Target, an iron-sulfur cluster biosynthesis family protein from an unclassified Lactococcus (possibly one domain of it): MRRKNMSITFDEKVSKKIMEMKSDIPTEIVLDIDHTLYDGKELIRQDCCGVTRYRIVLTNKNAIPPVFDTKIESNIGDVFFQKWALMYLDPQIKIRQNGTLIEIAGNGELIAPNIELVDFRK

Starting binder, an antibody Fv: VH: DVQLVESGGGLVQPGGSRKLSCSASGFALKDDYMHWVRQAPEKGLEWVAYIGTVRDITYYADTVKGRFTISRDDPKNTLFLQMTSLRSEDTAMYYCVRDWLDDDNEFVPFWGQGTTLTVSS VL: DIVMTQATSSVPVTPGESVSISCRSSKSLVILYGDNLFYWFLQRPGQSPQLLIYRASKRFSGVPDRFSGSGSGTAFTLTISRLEAEDVGVYYCMQDTQFPVTFGAGTKLELK

In silico complex, binder last:
């Protein structure tokens, strides 16, 4: 009946991409479902179907809006997201490279087949 | 079979301290998201505090931040609210709330019975 | 903070009538896939709150079908058809899209 502790695992290829992007800049990692995070630039919102609504956003420390009100442990640090996003995720999720695409996978299912990795730091 | 039983309320003087307890049964407390919510006499509901499942992530209402600490003891399956620097406006019924992500991935809150704290001279 | 507004604090009611209770949020409560993370609770005298409606329109298990929720975004309505005497109490709306979790001030249903 009870879900296990929540965690996110970035595979080796995605981890390297993120760590290279971070360098020495203090950085927060956000799983931005529904593209509600922005850096002051206007977002181009995706269509309603949800397939491209997930993304991983690198942002400056202390730049996370209050709507990203929970965090979950990953192998490369805490990941912030909206608590309600847990309704659409599995307890153990993997963010992994599949060919040229980055995907989110759960327990035997694909949650999102093609997500963006974006850098909102400046 | 799920049950939440709060205790530890009662009369406390302003500036005092009190630790509320919430005993959980029918589920493992460590696997769920837990809140304290309070209700002053003849008033509405006010969320107080949250504790998550990972690394004891916590959040607090501004009205209690710095004075209250939410915690849990996983072996005893018990949630706590440590309160210090109590004020008369902290007088309320305190509810423990299980913010449960069920097998259908729905957040369906489950409330305990409450324990009353009175802060008065 | 998201402000939840129940404009009506008290409604005198008679068993058998239909009653609607409104709640508005200061921000849209729409989340992924058009879902609304919005709840209705009933608190009967001397009891803890009990869940009636989740996701704005879904009845919780064991809640009679005379209770129905509707609305989306920033405006929500709970409708009780064929009200029964046991339905008196205080109805609260709540949002859980972000911290702090916030409630409406409540709407009390009282028998005339």
């Amino acid at each position: 009946m009870r879900r296990k502790n929540m965690s996110i695992t970035f595979d080796e290829k995605v981890s390297k991409k993120i760590m290279e992007m971070k360098s020495d800049i203090p950085t927060e990692i956000v799983l931005d479902i529904d593209h509600t995070l922005y850096d002051g630039k206007e977002l181009i919102r995706q269509d309603c179907c949800g397939v491209t609504r997930y993304r991983i956003v690198l942002t400056n420390k202390n730049a996370i809006p209050p709507v990203f009100d929970t965090k979950i442990e990953s192998n490369i640090g805490d990941v912030f997201f909206q608590k309600w996003a847990l309704m659409y995720l599995d307890p153990q999720i993997k963010i992994r490279q599949n060919g040229t695409l980055i995907e989110i996978a759960g327990n035997g299912e694909l949650i999102a087949p093609n997500i963006e990795l974006v850098d909102f730091r400046k | 079979d799920v049950q939440l039983v709060e205790s530890g309320g009662g009369l406390v003087q302003p500036g005092g301290s009190r630790k509320l307890s919430c005993s959980a049964s029918g589920f493992a407390l460590k696997d769920d998201y837990m809140h304290w919510v309070r209700q002053a006499p003849e008033k509405g509901l006010e969320w107080v505090a949250y504790i998550g499942t990972v690394r004891d992530i916590t959040y607090y209402a501004d009205t209690v931040k710095g004075r209250f600490t939410i915690s849990r003891d996983d072996p005893k399956n018990t949630l706590f609210l440590q309160m210090t620097s109590l004020r008369s406006e902290d007088t309320a019924m305190y509810y423990c709330v299980r913010d449960w992500l069920d097998d259908d991935n729905e957040f369906v809150p489950f409330w305990g019975q409450g324990t009353t704290l009175t802060v008065s001279s | 903070d998201i402000v939840m507004t129940q404009a009506t604090s008290s409604v005198p009611v008679t068993p058998g009538e239909s009653v609607s209770i409104s709640c508005r949020s200061s921000k849209s409560l729409v989340i992924l896939y058009g879902d609304n993370l919005f709840y209705w609770f009933l608190q009967r005298p001397g009891q803890s709150p009990q869940l009636l409606i989740y996701r704005a329109s879904k009845r919780f298990s064991g809640v009679p079908d005379r209770f129905s929720g509707s609305g989306s975004g920033t405006a929500f309505t709970l409708t009780i058809s064929r009200l029964e005497a046991e339905d008196v109490g205080v109805y609260y709306c709540m949002q859980d899209t972000q911290f702090p979790v916030t409630f409406g001030a409540g709407t009390k249903l009282e028998l005339k």

The site centred on a target helix bearing Lys83, Trp84, Leu86, Met87 and Tyr88, with the N-terminal Met1, Arg2 and Arg3 nearby. Numbering is sequential along each chain, and residues not labelled heavy-chain or light-chain belong to the target.

All structures and outcomes here were predicted computationally, and none was tested by experiment. Each round mutated the template, the best design so far, and was compared with it.

## Round 1

For the variant with glycine in place of light-chain Arg55, the interface was predicted to bind about as well as before. The arginine, in CDR-L2, had rested against Met87, whereas glycine made no steady contact. Heavy-chain Asp31 also lost its backbone hydrogen bond to Arg2. Neither interaction seemed essential, and the template stood.

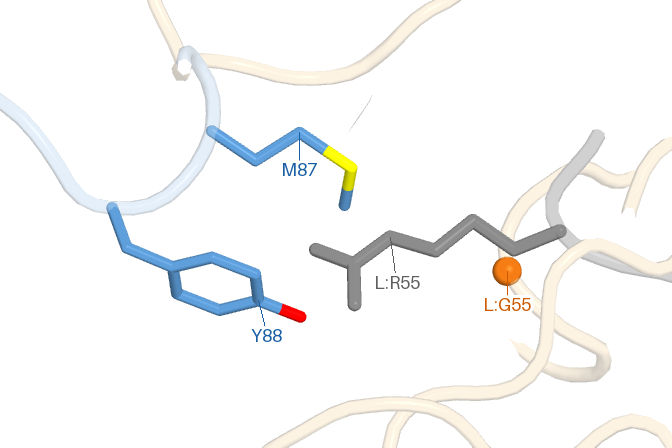
Glycine in place of light-chain Arg55 near Met87 and Tyr88, with the old side chain gray, the new orange and target residues blue. These views use one predicted model apiece and draw its polar contacts as dashes; the text follows the consensus of the predictions, so the two can differ.

## Round 2

Under lysine in place of light-chain Gln98, predicted affinity held steady. Neither side chain engaged the target from this CDR-L3 position, so the added charge apparently had no partner. The template was kept.

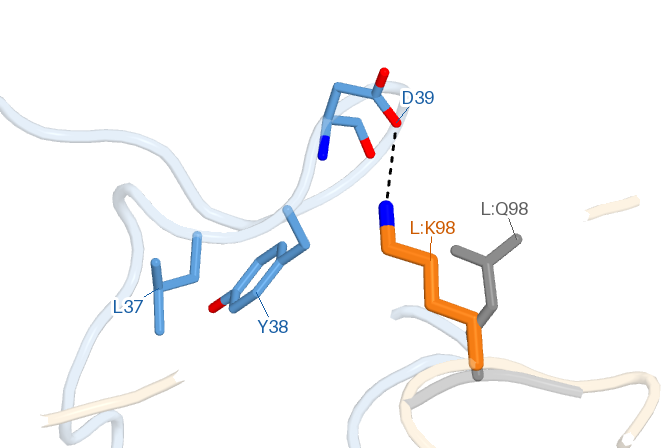
Lysine in place of light-chain Gln98, with the target's Leu37, Tyr38 and Asp39.

## Round 3

Once tyrosine replaced heavy-chain Asp32, the binder was predicted to hold the target more loosely. The CDR-H1 aspartate had only grazed Arg2, and the variant had no reliable pose to interpret. Losing a negative charge beside an arginine may have mattered. The mutation was dropped.

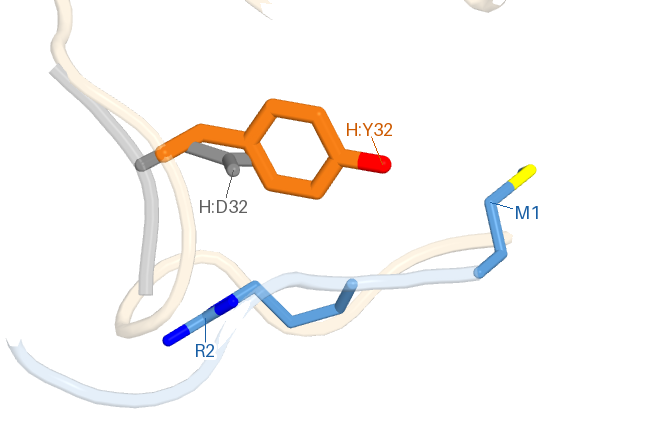
Tyrosine in place of heavy-chain Asp32, overlaid on the earlier pose near Met1 and Arg2.

## Round 4

For glutamine in place of heavy-chain Asp31, modelled binding was little different. The aspartate had lain against Arg2 and bonded to it through its own backbone; glutamine hydrogen-bonded to the backbone of Arg3 instead. One polar contact seemed to substitute for another, and the template remained.

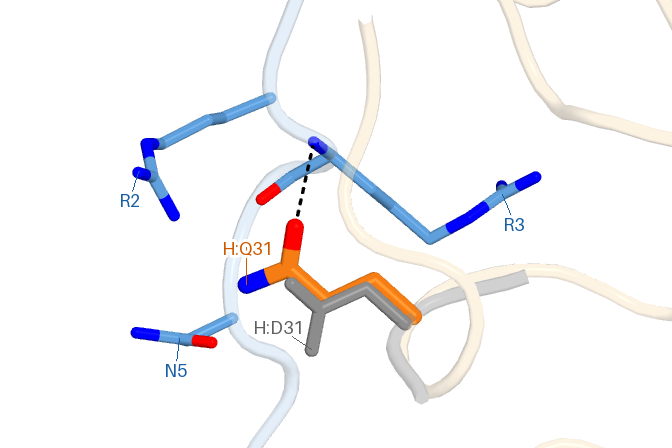
Glutamine in place of heavy-chain Asp31, near Arg2, Arg3 and Asn5.

## Round 5

Under glycine in place of heavy-chain Tyr50, computed affinity stayed level. The CDR-H2 ring had merely brushed Lys83, and glycine reached nothing. Heavy-chain Tyr33 left Leu86, while heavy-chain Trp100 settled against Lys83 and Leu86, perhaps compensating. The template was unchanged.

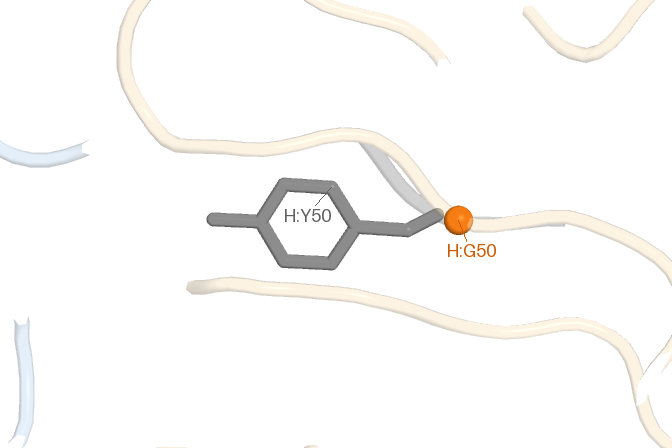
Glycine in place of heavy-chain Tyr50, with no target residue near enough to draw.

## Round 6

With alanine in place of heavy-chain Gly52, the binder was predicted to grip more tightly. Glycine had made no steady contact, but alanine packed against Asp69 in a target loop. Its methyl group may have filled a small gap or steadied CDR-H2. This variant became the template.

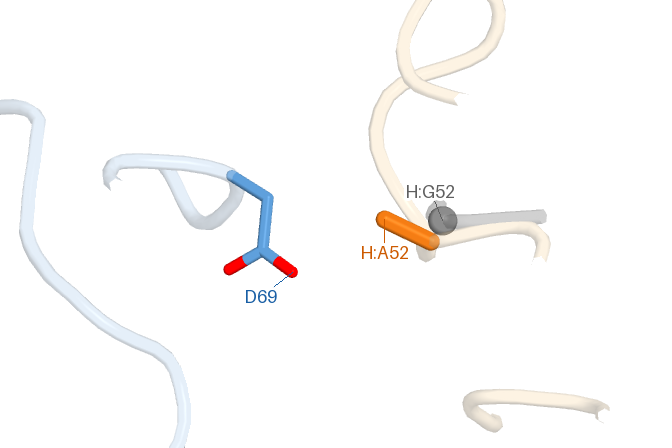
Alanine in place of heavy-chain Gly52, beside Asp69.

## Round 7

This round put tyrosine in place of heavy-chain Asp32, leucine of heavy-chain Val54, tyrosine of light-chain Leu32 and alanine of light-chain Thr97. The interface was predicted to bind worse.

In the template, heavy-chain Asp32 had formed a salt bridge with Arg2; its replacement lay against Arg3 instead. The leucine traded Thr70 for Phe80, the light-chain tyrosine traded Tyr54 for Asp34, and the alanine's backbone bonded to Arg45. The pose shifted. The lost bridge was a plausible cause, given round 3, but was not isolated here. All four mutations were discarded.

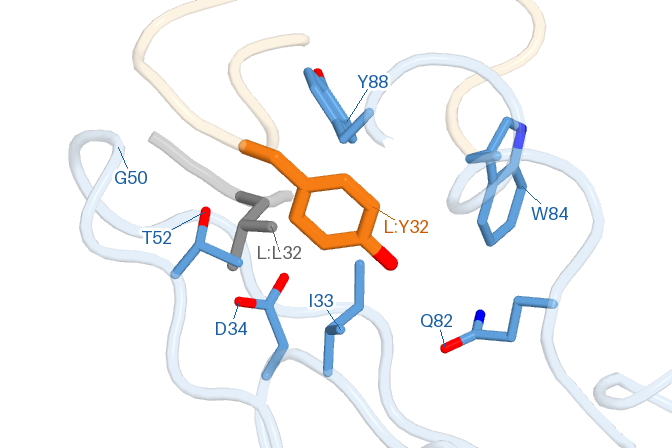
Tyrosine in place of light-chain Leu32, among Ile33, Asp34, Trp84 and Tyr88.

## Round 8

Under lysine in place of heavy-chain Ile57, methionine of heavy-chain Leu101, glutamate of light-chain Gly34 and valine of light-chain Thr97, predicted affinity fell. Lysine touched Asp69 as isoleucine had, without forming a salt bridge. Methionine kept Arg3 and Leu86 but lost Met87, and neither light-chain replacement engaged the target. Heavy-chain Phe107 also left Trp84. Thinner packing on the helix may have contributed, and the template stood.

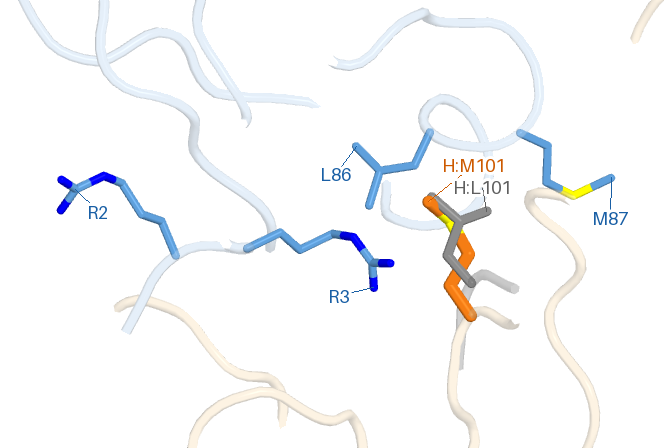
Methionine in place of heavy-chain Leu101, near Arg2, Arg3, Leu86 and Met87.

## Round 9

Once isoleucine replaced heavy-chain Ala52, the modelled hold on the target loosened. Isoleucine still met Asp69, but the pose moved. Heavy-chain Tyr50 lost the hydrogen bond to Asp69 that it had in the template, and heavy-chain Ile57 lost its packing there, although heavy-chain Tyr33 gained contact. The space seemed to suit a methyl group better than a branched chain, so alanine stayed.

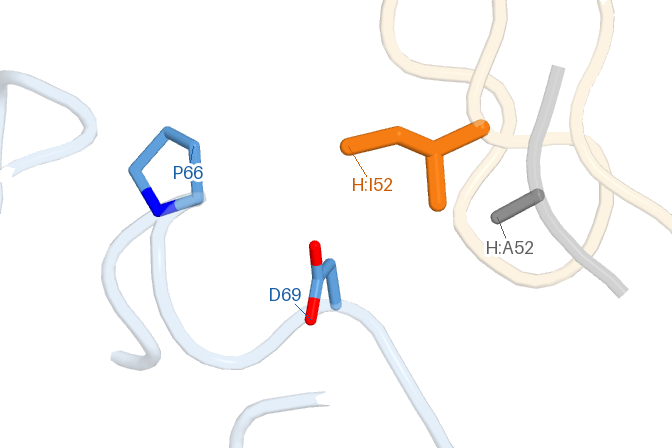
Isoleucine in place of heavy-chain Ala52, near Pro66 and Asp69.

## Round 10

The next variant had phenylalanine in place of heavy-chain Tyr33, isoleucine of heavy-chain Tyr50, valine of heavy-chain Asn105 and histidine of light-chain Arg55. Its interface was predicted to bind far worse.

The heavy-chain mutations removed polar groups that had hydrogen-bonded to Thr70, to Asp69, and to Arg3 and the Leu89 backbone, respectively. Phenylalanine still packed on the target and histidine met Met87, but the pose shifted and heavy-chain Phe107 left Lys83 and Trp84. Nonpolar contact apparently could not replace these bonds collectively. The template was retained.

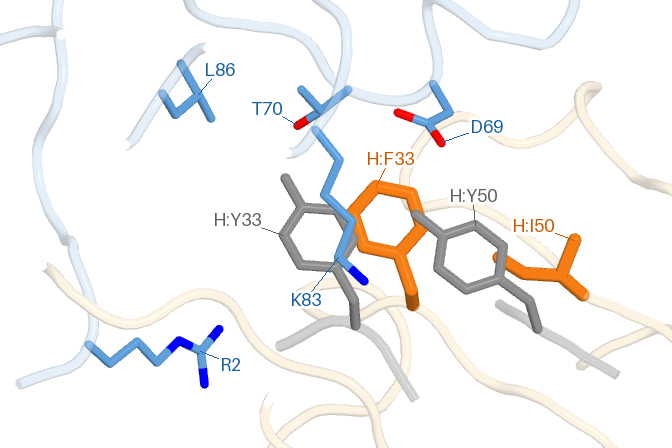
Phenylalanine and isoleucine in place of heavy-chain Tyr33 and Tyr50, near Asp69, Thr70, Lys83 and Leu86.

## Round 11

Under aspartate in place of heavy-chain Tyr33, expected affinity went down. The tyrosine had bonded to Thr70 and covered Lys83 and Leu86. Aspartate gained a salt bridge with Lys83 but sat close to the like-charged Asp69. The pose shifted, and heavy-chain Leu101 left Leu86 and Met87. Repulsion and lost packing probably outweighed the new bridge, and tyrosine was kept.

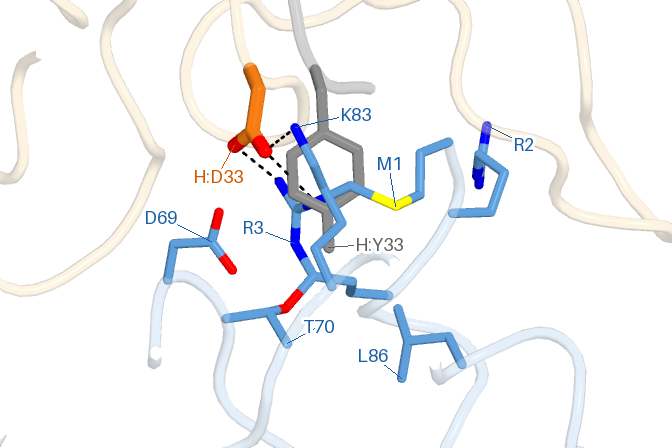
Aspartate in place of heavy-chain Tyr33, near Asp69, Thr70, Lys83 and Leu86.

## Round 12

With glycine in place of heavy-chain Ala52, histidine of heavy-chain Asp103, aspartate of heavy-chain Glu106 and arginine of light-chain Thr97, the binder was predicted to bind much as before. Glycine gave up Asp69, histidine preserved the packing on Met1, and aspartate lost a marginal touch on Met87. Arginine, where threonine had been idle, formed a salt bridge with Asp34 but approached the positive Arg45. Gains and losses may have cancelled, and the template remained.

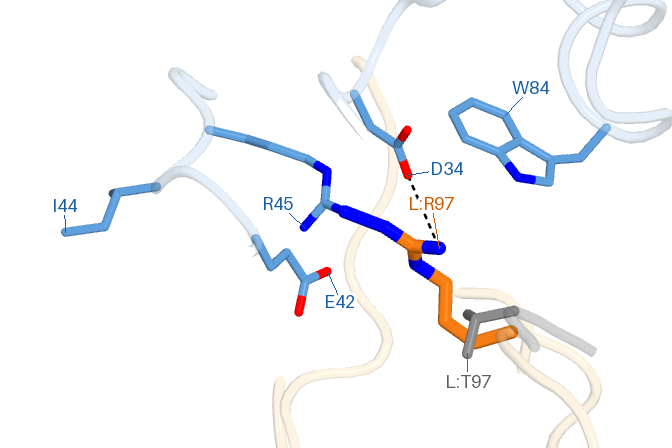
Arginine in place of light-chain Thr97, near Asp34, Glu42, Arg45 and Trp84.

## Round 13

For the variant with glycine in place of both heavy-chain Tyr33 and heavy-chain Phe107, leucine of light-chain Val30 and arginine of light-chain Tyr33, modelled binding was worse. The glycines made no steady contact where rings had covered the helix, and leucine lost valine's faint contacts around Arg45. Arginine stayed against Tyr88 but lacked the tyrosine's hydrogen bonds to Asp47 and Tyr54. The pose moved. Stripping aromatic surface was a likely cost, though no mutation was isolated, and none was kept.

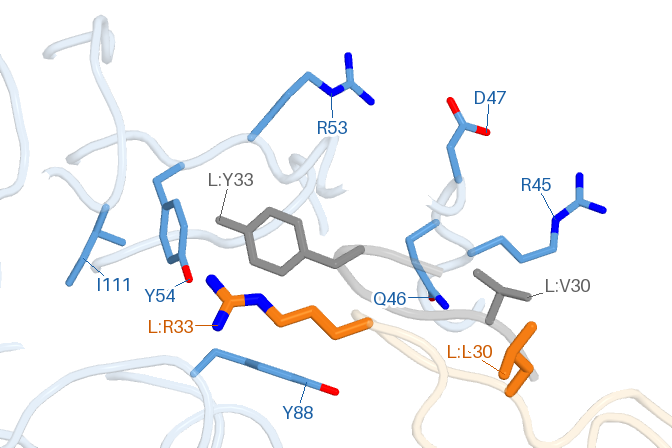
Arginine and leucine in place of light-chain Tyr33 and Val30, near Arg45, Asp47, Tyr54 and Tyr88.

## Round 14

Under tryptophan in place of both heavy-chain Leu101 and light-chain Tyr33, proline of light-chain Leu32 and lysine of light-chain Leu37, predicted affinity dropped sharply. The original residues had together covered Trp84, Leu86, Met87 and Tyr88. No dependable pose emerged, so added bulk, a constrained backbone and a charge on a hydrophobic patch remained only possible explanations. The template stood.

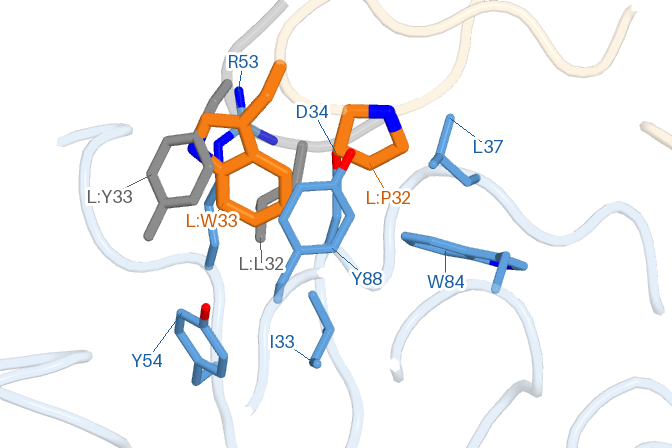
Tryptophan and proline in place of light-chain Tyr33 and Leu32, near Ile33, Tyr54, Trp84 and Tyr88.

## Round 15

Once tyrosine replaced light-chain Leu32 and tryptophan replaced light-chain Asp96, the binder was predicted to bind more tightly. The tyrosine kept Ile33 and Tyr88, gave up Tyr54 and Trp84, reached Asp34, and bonded to Tyr88 through its own backbone. In CDR-L3, tryptophan exchanged the aspartate's salt bridge with Lys83 for packing on Lys83 and Trp84. Heavy-chain Leu101 and heavy-chain Asp103 gained backbone-to-backbone bonds with Arg3 and Met1, respectively.

Lysine's hydrocarbon stem and a neighbouring indole plausibly suited an aromatic partner, but the credit could not be divided. Both mutations entered the template.

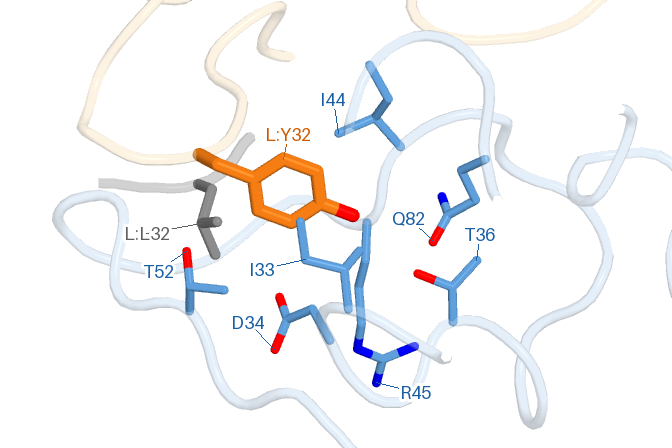
Tyrosine in place of light-chain Leu32, near Ile33, Asp34, Arg45 and Thr52.

## Round 16

For the variant with threonine in place of heavy-chain Val54, methionine of heavy-chain Pro109, valine of light-chain Tyr32 and leucine of light-chain Phe38, the interface was predicted to bind better.

Threonine kept valine's packing on Lys71 and added a hydrogen bond to its backbone, as a hydroxyl allows. Next to it, heavy-chain Arg55 gained contacts with Asp69, Thr70 and the Phe68 backbone. The light-chain valine gave up Ile33, Asp34 and the bond to Tyr88, but packed on Trp84 and Tyr88. The other two positions made no steady contact before or after. No single mutation could be credited, and all four were carried forward.

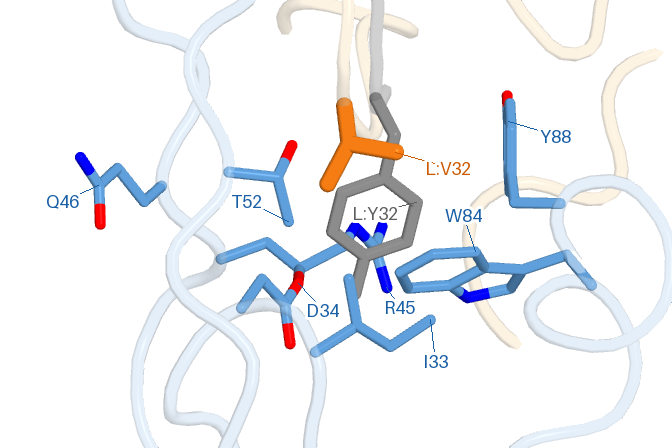
Valine in place of light-chain Tyr32, near Ile33, Asp34, Trp84 and Tyr88.

## The resulting design

The round 16 variant was the best overall, predicted to bind far better than the start, with a confidently modelled interface. It had acquired heavy-chain Ala52, Thr54 and Met109, and light-chain Val32, Leu38 and Trp96.

Final sequence: VH: DVQLVESGGGLVQPGGSRKLSCSASGFALKDDYMHWVRQAPEKGLEWVAYIATTRDITYYADTVKGRFTISRDDPKNTLFLQMTSLRSEDTAMYYCVRDWLDDDNEFVMFWGQGTTLTVSS VL: DIVMTQATSSVPVTPGESVSISCRSSKSLVIVYGDNLLYWFLQRPGQSPQLLIYRASKRFSGVPDRFSGSGSGTAFTLTISRLEAEDVGVYYCMQWTQFPVTFGAGTKLELK

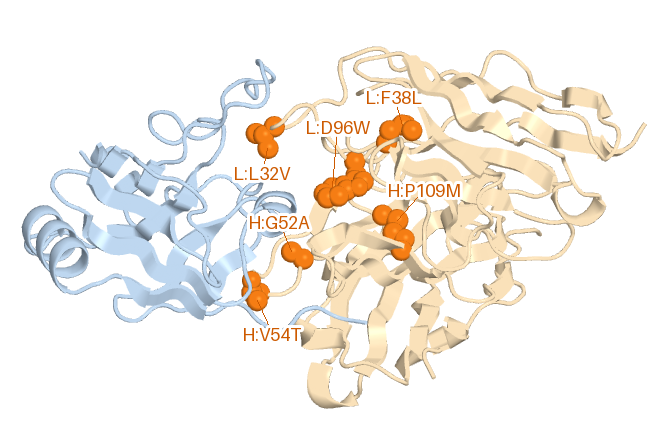
The final complex, with the target pale blue, the binder pale orange and side chains that differ from the start as orange spheres.

## What the target wanted

On the helix from Lys83 to Tyr88, the predictions favored hydrophobic and aromatic cover. This came from heavy-chain Tyr33, Leu101 and Phe107, and from light-chain Ile31, Val32, Tyr33, Leu37 and Trp96. Heavy-chain Asp99 supplied a salt bridge to Lys83.

Around Asp69, Thr70 and Lys71, they favored a small side chain at heavy-chain position 52, with hydrogen-bonding groups at heavy-chain positions 33, 50, 54 and 55. At the target's N-terminus, the favored design paired an acid at heavy-chain position 32 with Arg2, and used heavy-chain Asn105 and the CDR-H3 backbone for hydrogen bonds.

The predictions disfavored branched bulk at heavy-chain position 52, tyrosine at heavy-chain position 32, and an acid at heavy-chain position 33, close to Asp69. They also went against combinations that stripped away the rings covering the helix or several hydrogen-bonding groups at once.